# Fitting a nanobody to superoxide dismutase

How does a binder grip a surface where acidic and basic side chains mingle with small hydrophobic patches? Every polar group it covers loses water and needs a partner in return. That is the problem posed by this site on Cu-Zn superoxide dismutase from Schistosoma mansoni. All structures and binding outcomes here are predicted, not measured.

Target sequence: MKAVCVMTGTAGVKGVVKFTQETDNGPVHVHAEFSGLKAGKHGFHVHEFGDTTNGCTSAGAHFNPTKQEHGAPEDSIRHVGDLGNVVAGADGNAVYNATDKLISLNGSHSIIGRTMVIHENEDDLGRGGHELSKVTGNAGGRLACGVIGLAAE

Starting nanobody: EVQLVESGGGLVQAGGSLRLFCAASGFPFGYVLMAWLRQAPGKRREWVAMIYHDGSALYADSVKDRFTISRDNAKNTVSLQMNSLKPEDTAIYFCAADGVYDESRGKYTPHWGQGTQVTVSS

Modelled complex:
Amino acid sequence: MKAVCVMTGTAGVKGVVKFTQETDNGPVHVHAEFSGLKAGKHGFHVHEFGDTTNGCTSAGAHFNPTKQEHGAPEDSIRHVGDLGNVVAGADGNAVYNATDKLISLNGSHSIIGRTMVIHENEDDLGRGGHELSKVTGNAGGRLACGVIGLAAE
Amino acid sequence: EVQLVESGGGLVQAGGSLRLFCAASGFPFGYVLMAWLRQAPGKRREWVAMIYHDGSALYADSVKDRFTISRDNAKNTVSLQMNSLKPEDTAIYFCAADGVYDESRGKYTPHWGQGTQVTVSS
Repeated sequence: MKAVCVMTGTAGVKGVVKFTQETDNGPVHVHAEFSGLKAGKHGFHVHEFGDTTNGCTSAGAHFNPTKQEHGAPEDSIRHVGDLGNVVAGADGNAVYNATDKLISLNGSHSIIGRTMVIHENEDDLGRGGHELSKVTGNAGGRLACGVIGLAAE
Repeated sequence: EVQLVESGGGLVQAGGSLRLFCAASGFPFGYVLMAWLRQAPGKRREWVAMIYHDGSALYADSVKDRFTISRDNAKNTVSLQMNSLKPEDTAIYFCAADGVYDESRGKYTPHWGQGTQVTVSS
């Protein structure tokens, strides 16, 4: 099963995210490419609503059906939507590749119809000691977002 | 214009209770994760509680079982019921909203209000 997300925003950041899940309840392969990012790490999350009627605000919070604190993708305590960081080079381009076991393209944890968001700042993975570390990873503003849809093939 | 206005702070004896309120405007409140933060004298600001659109809540360990966060999406308000208050709860309490569009900065950013003072006397 395949899904795709085209990400746009007001700051000139663009991205395309591709998802592949070979078997039901199996791991999801995530490949993303971005341009227009400031060099460094950028928080990268699935947000609950595929609603962009108020830009990236109406996407809501991180997708968190299990009602856990924010964490890293490898943590047992994390939001389902917590995909860690995208790392941009000095040219503003980034490539992200990961395999995740909590997101899914089917079932109750399906991310289909939800929103990807890339953030201004580094996601501290819940470890930064900031008042927002356990809430959002202190990743800051939302640079670009897009709705996750079904893809052909 | 995004506004968050906290109220309900004051002086209370240890073991007492207070209820804080936050009036929100200028953004689509029903979509937005809301939180209470606090800053005690000489300390960093810390997370206290957060509440999702559907009323689900999470709490910092230091306030769990004593504090209850709630929201009213019809009135655009968030409240924090604080029971069994301790001197350690003395702080400025801030209402916060995540991912709200700030037209003056052209960005989606976290927002918080000016805060309301809570003082717990022993």

Numbering runs sequentially along each chain. Each variant is compared with the working design, the best so far.

## The center of the binding face

Problem: Binder M50, in CDR2, rests against target V135. After M50W, does the nanobody bind more or less avidly?

Solution: Apparently neither; predicted binding looks unchanged, and methionine stays. Tryptophan reaches target L132 as well as V135, but the binder's L37 contact and R45 salt bridge with target E131 disappear. Gains and losses may cancel.

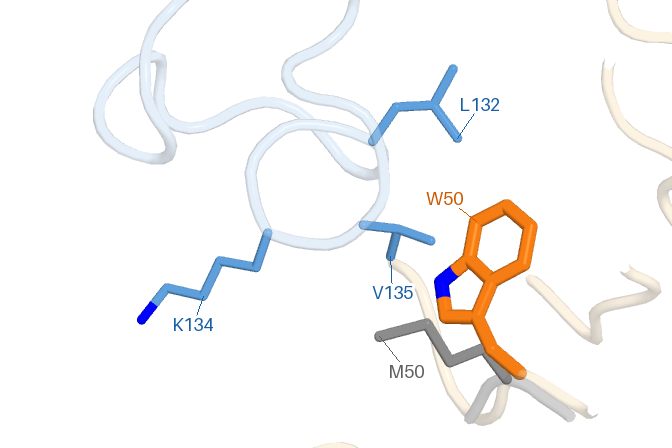
M50W, with the old side chain gray, the new one orange, and target L132, K134 and V135 blue. These views use one predicted model apiece and draw its polar contacts as dashes; only those that persist from model to model count as bonds in the text.

Problem: Binder D98, in CDR3, forms a salt bridge with target R142. Does the D98Y variant enhance binding?

Solution: No, it reduces predicted binding, so aspartate stays. Tyrosine touches target L132, but a neutral ring probably cannot make up for the lost charge pair.

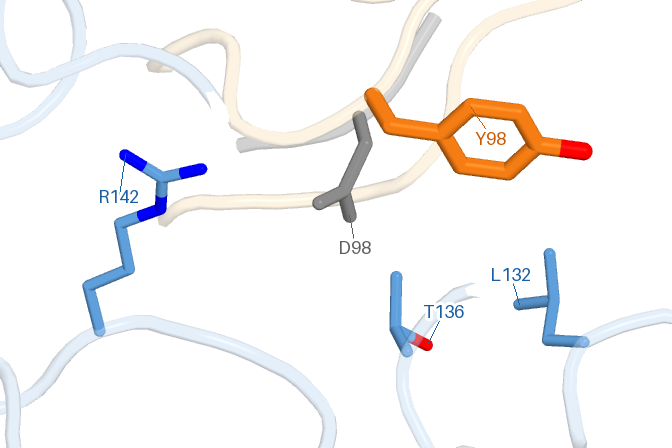
D98Y beside target L132, T136 and R142.

## Along CDR2

Problem: Binder Y52 lies against target A61 and N64 and hydrogen-bonds to N64. Would Y52F be a step backward?

Solution: Yes, predicted binding worsens sharply, and the swap is dropped. The variant cannot be placed reliably on the target, so its contacts are unknown. Phenylalanine lacks only the hydroxyl, which suggests that a polar group matters here.

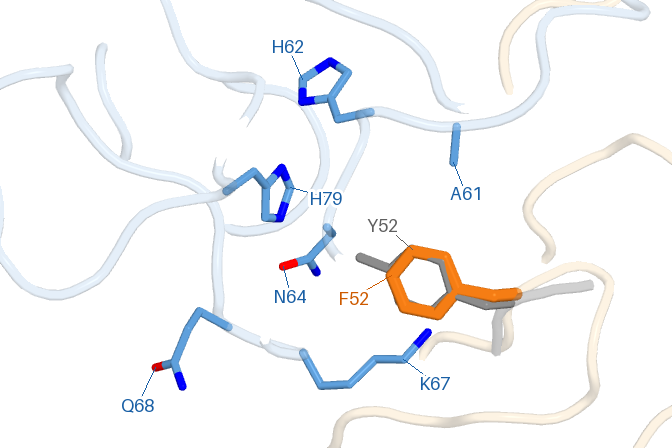
Y52F among target A61, H62, N64 and K67.

Problem: Binder L58 touches target K67. What happens to affinity when L58I is introduced?

Solution: Predicted affinity falls, so leucine remains. Isoleucine still touches target K67, while binder W47 loses target K134. Branching nearer the backbone may disturb the fit, though the contacts give no clear explanation.

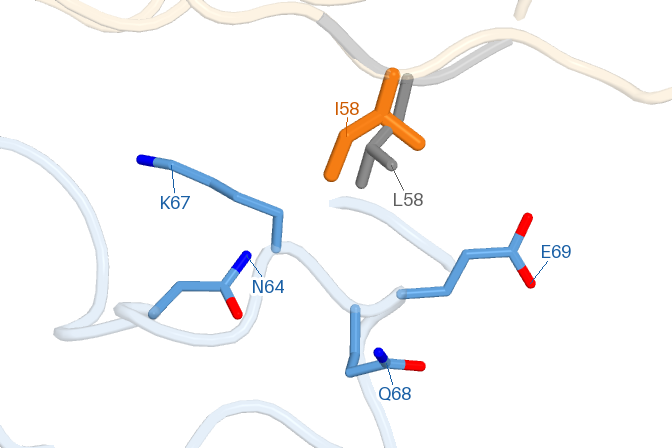
L58I near target N64, K67, Q68 and E69.

## Beneath CDR1

Problem: Binder M34, in CDR1, has no lasting contact with the target. Is binding increased, decreased or unchanged by M34I?

Solution: Increased, in the prediction, and M34I enters the working design. Isoleucine makes no lasting contact either. This position usually faces a nanobody's core, so better support for the binding loops is one possible reason.

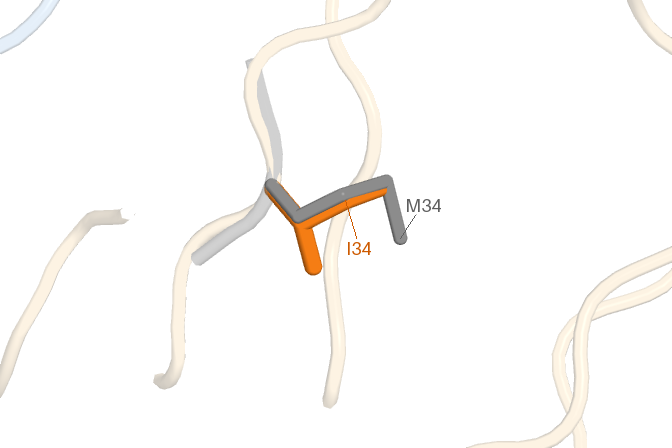
M34I, with no target residue close enough to draw.

## The CDR2 hairpin

Problem: Binder Y52 still meets target A61 and hydrogen-bonds to N64. Can you tell whether Y52R damages the interface?

Solution: It is predicted to benefit binding, and the working design becomes M34I/Y52R. Arginine forms a salt bridge with target E48 and a hydrogen bond to the backbone of target H62. Nearby, binder L58 shifts from target K67 and Q68 to E69. Arginine's broad polar tip plausibly suits these surroundings, though no single contact can be credited.

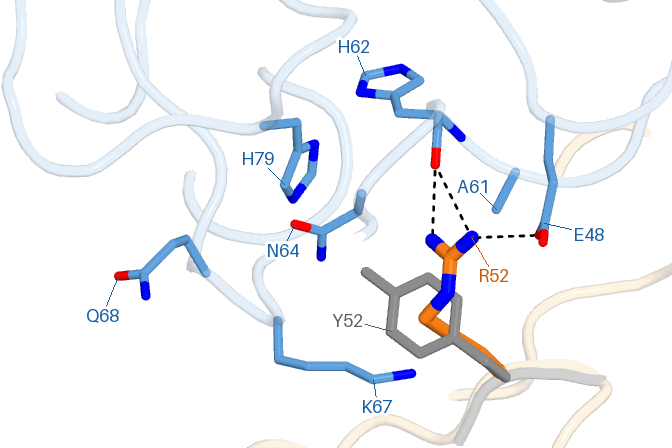
Y52R among target E48, A61, H62 and N64.

Problem: Binder S56 sits against target K67. After S56W, does the nanobody bind more or less avidly?

Solution: More avidly, the prediction suggests, and S56W is carried forward. The partner is still target K67. An indole ring can cover more of lysine's hydrocarbon stem than serine can, and may also attract its positive charge.

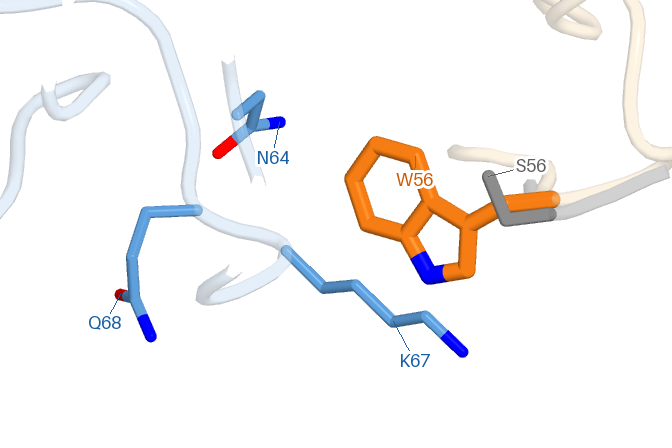
S56W beside target N64, K67 and Q68.

Problem: Binder R52 engages target E48 and the H62 backbone. Does the R52K variant enhance binding?

Solution: No, modelled binding weakens, and arginine stays. Lysine keeps the salt bridge but loses the backbone hydrogen bond. Positive charge alone seems insufficient, perhaps because lysine's compact tip fits this polar spot less well.

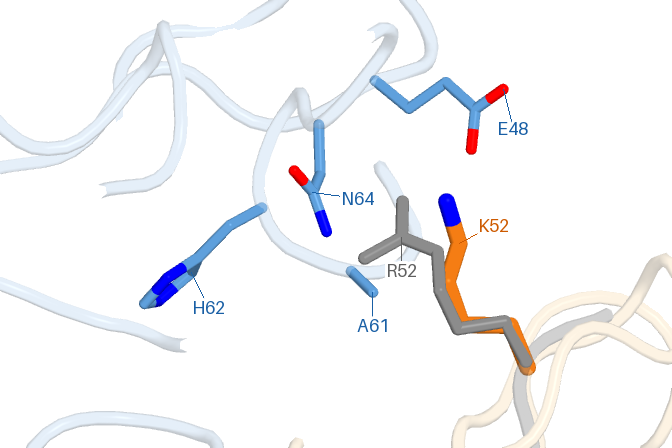
R52K with target E48, A61, H62 and N64.

Problem: Consider binder R52 again, with its salt bridge and backbone hydrogen bond. Would R52N be a step backward?

Solution: No, the prediction is more like standing still, and the working design keeps arginine. Asparagine only grazes target E48 and A61, so the salt bridge appears dispensable. Elsewhere, binder R44 gains a hydrogen bond to target H130 and binder W47 regains target K134. These may compensate, but the contacts do not settle why asparagine fares better than lysine.

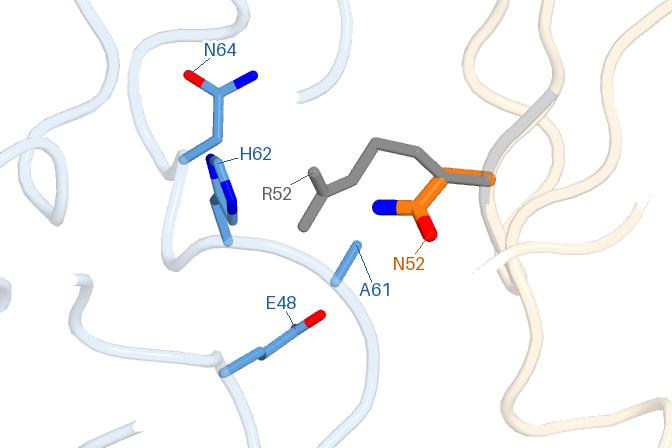
R52N with target E48, A61, H62 and N64.

Problem: Binder H53 leans on target F49. What happens to affinity with H53Y?

Solution: Computed affinity holds steady, so histidine remains. Tyrosine spreads over target E48, F49, G60 and A61, hydrogen-bonding to E48 and the A61 backbone, while binder L33 loses its touch on A61. That loss, together with the cost of stripping water from polar groups, may offset the gains.

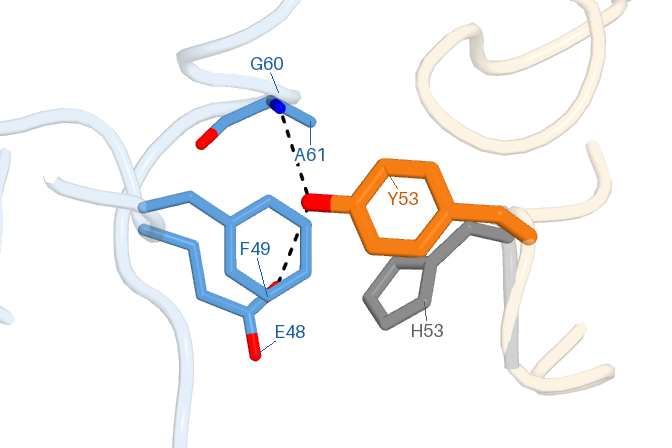
H53Y beside target E48, F49, G60 and A61.

## The CDR1 edge

Problem: Binder P28 nestles against target N54 and T57. How would you classify the effect of P28I on binding: increased, decreased or unchanged?

Solution: Decreased, as modelled, and proline stays. Isoleucine keeps both partners and adds target S58. Proline restricts its own backbone, and that stiffness may be worth more than extra contact.

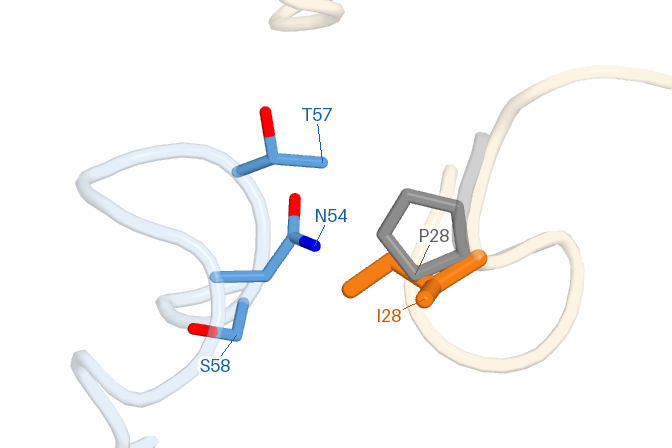
P28I near target N54, T57 and S58.

Problem: With binder P28 still against target N54 and T57, can you tell whether P28L damages the interface?

Solution: Yes, binding is expected to suffer, and proline stays again. Leucine touches target N54 and S58 but misses T57, and binder Y31 and L33 lose some contact with target D51 and A61, respectively. Both replacements are consistent with proline shaping CDR1.

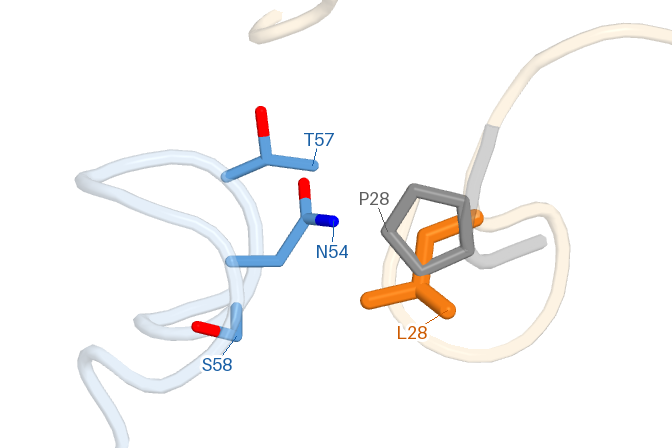
P28L near target N54, T57 and S58.

## CDR2 and the neighboring framework

Problem: Binder R52 pairs with acidic target E48 and bonds to the H62 backbone. After the charge reversal R52E, does the nanobody bind more or less avidly?

Solution: Apparently neither; predicted binding is about the same, and arginine is retained. Glutamate finds other partners, hydrogen-bonding to target N64 and forming a salt bridge with target K67, which binder D54 now pairs with too. Because the target offers both charges here, either sign can apparently be accommodated.

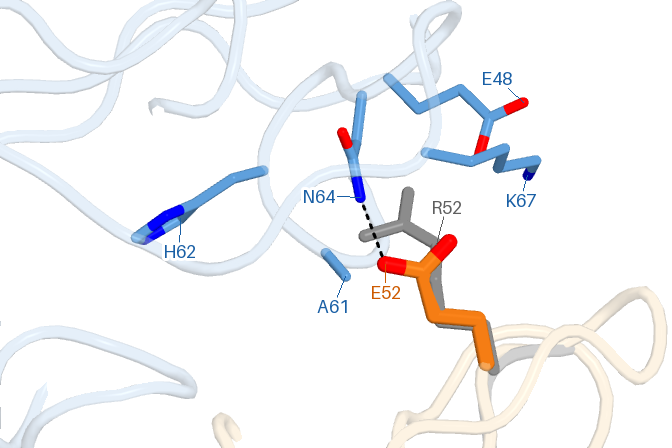
R52E among target E48, H62, N64 and K67.

Problem: Binder M50 still rests on target V135, but the working design now carries M34I/Y52R/S56W. Does M50W enhance binding in this setting?

Solution: No, it greatly reduces predicted binding, and methionine stays. Tryptophan touches target L132 and V135 and hydrogen-bonds to the E131 backbone. However, binder framework residues L37 and R45 no longer lie against target E131, and binder L33 loses target A61. The bulky ring may push its neighbors out of place. The same swap is neutral in the starting design, where it also disturbs the hold on E131, so its cost seems to depend on context in a way the contacts do not fully explain.

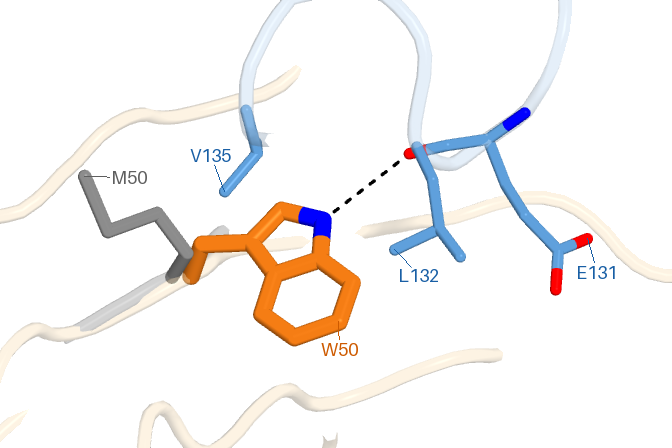
M50W beside target E131, L132 and V135.

## The whole interface

The best design is M34I/Y52R/S56W, predicted to bind far better than the start.

Final sequence: EVQLVESGGGLVQAGGSLRLFCAASGFPFGYVLIAWLRQAPGKRREWVAMIRHDGWALYADSVKDRFTISRDNAKNTVSLQMNSLKPEDTAIYFCAADGVYDESRGKYTPHWGQGTQVTVSS

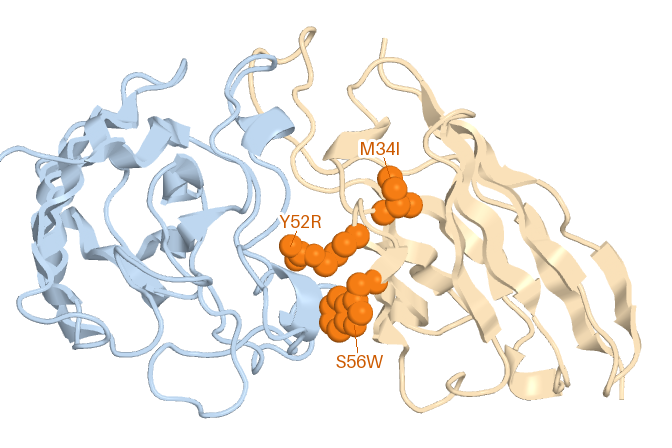
The final complex, with the target pale blue, the binder pale orange and the side chains of M34I/Y52R/S56W as orange spheres.

What does this target want from a binder? The predictions favor an interface shared among all three loops and the framework. In CDR3, binder D98 pairs with target R142, while binder Y108 lies over target C56, T57 and R142. In CDR1, binder Y31 covers target F49, D51 and S58. From the framework, binder L37, R45 and W47 gather around target E131. Of these binder positions, only 98 is probed, and it favors aspartate over tyrosine.

Elsewhere on the binder, the predictions favor proline at 28, isoleucine at 34, methionine at 50, leucine at 58, and tryptophan at 56 against target K67. Position 53 accepts histidine or tyrosine. Position 52 does best with a forked polar tip, whatever its charge: arginine, asparagine and glutamate fare similarly, lysine and tyrosine less well.

The predictions argue against phenylalanine at 52, tryptophan at 50, isoleucine at 58, and branched hydrophobic residues in place of P28. Added contact alone is a poor guide on this surface, since it may cost a loop its shape or a neighbor its partner.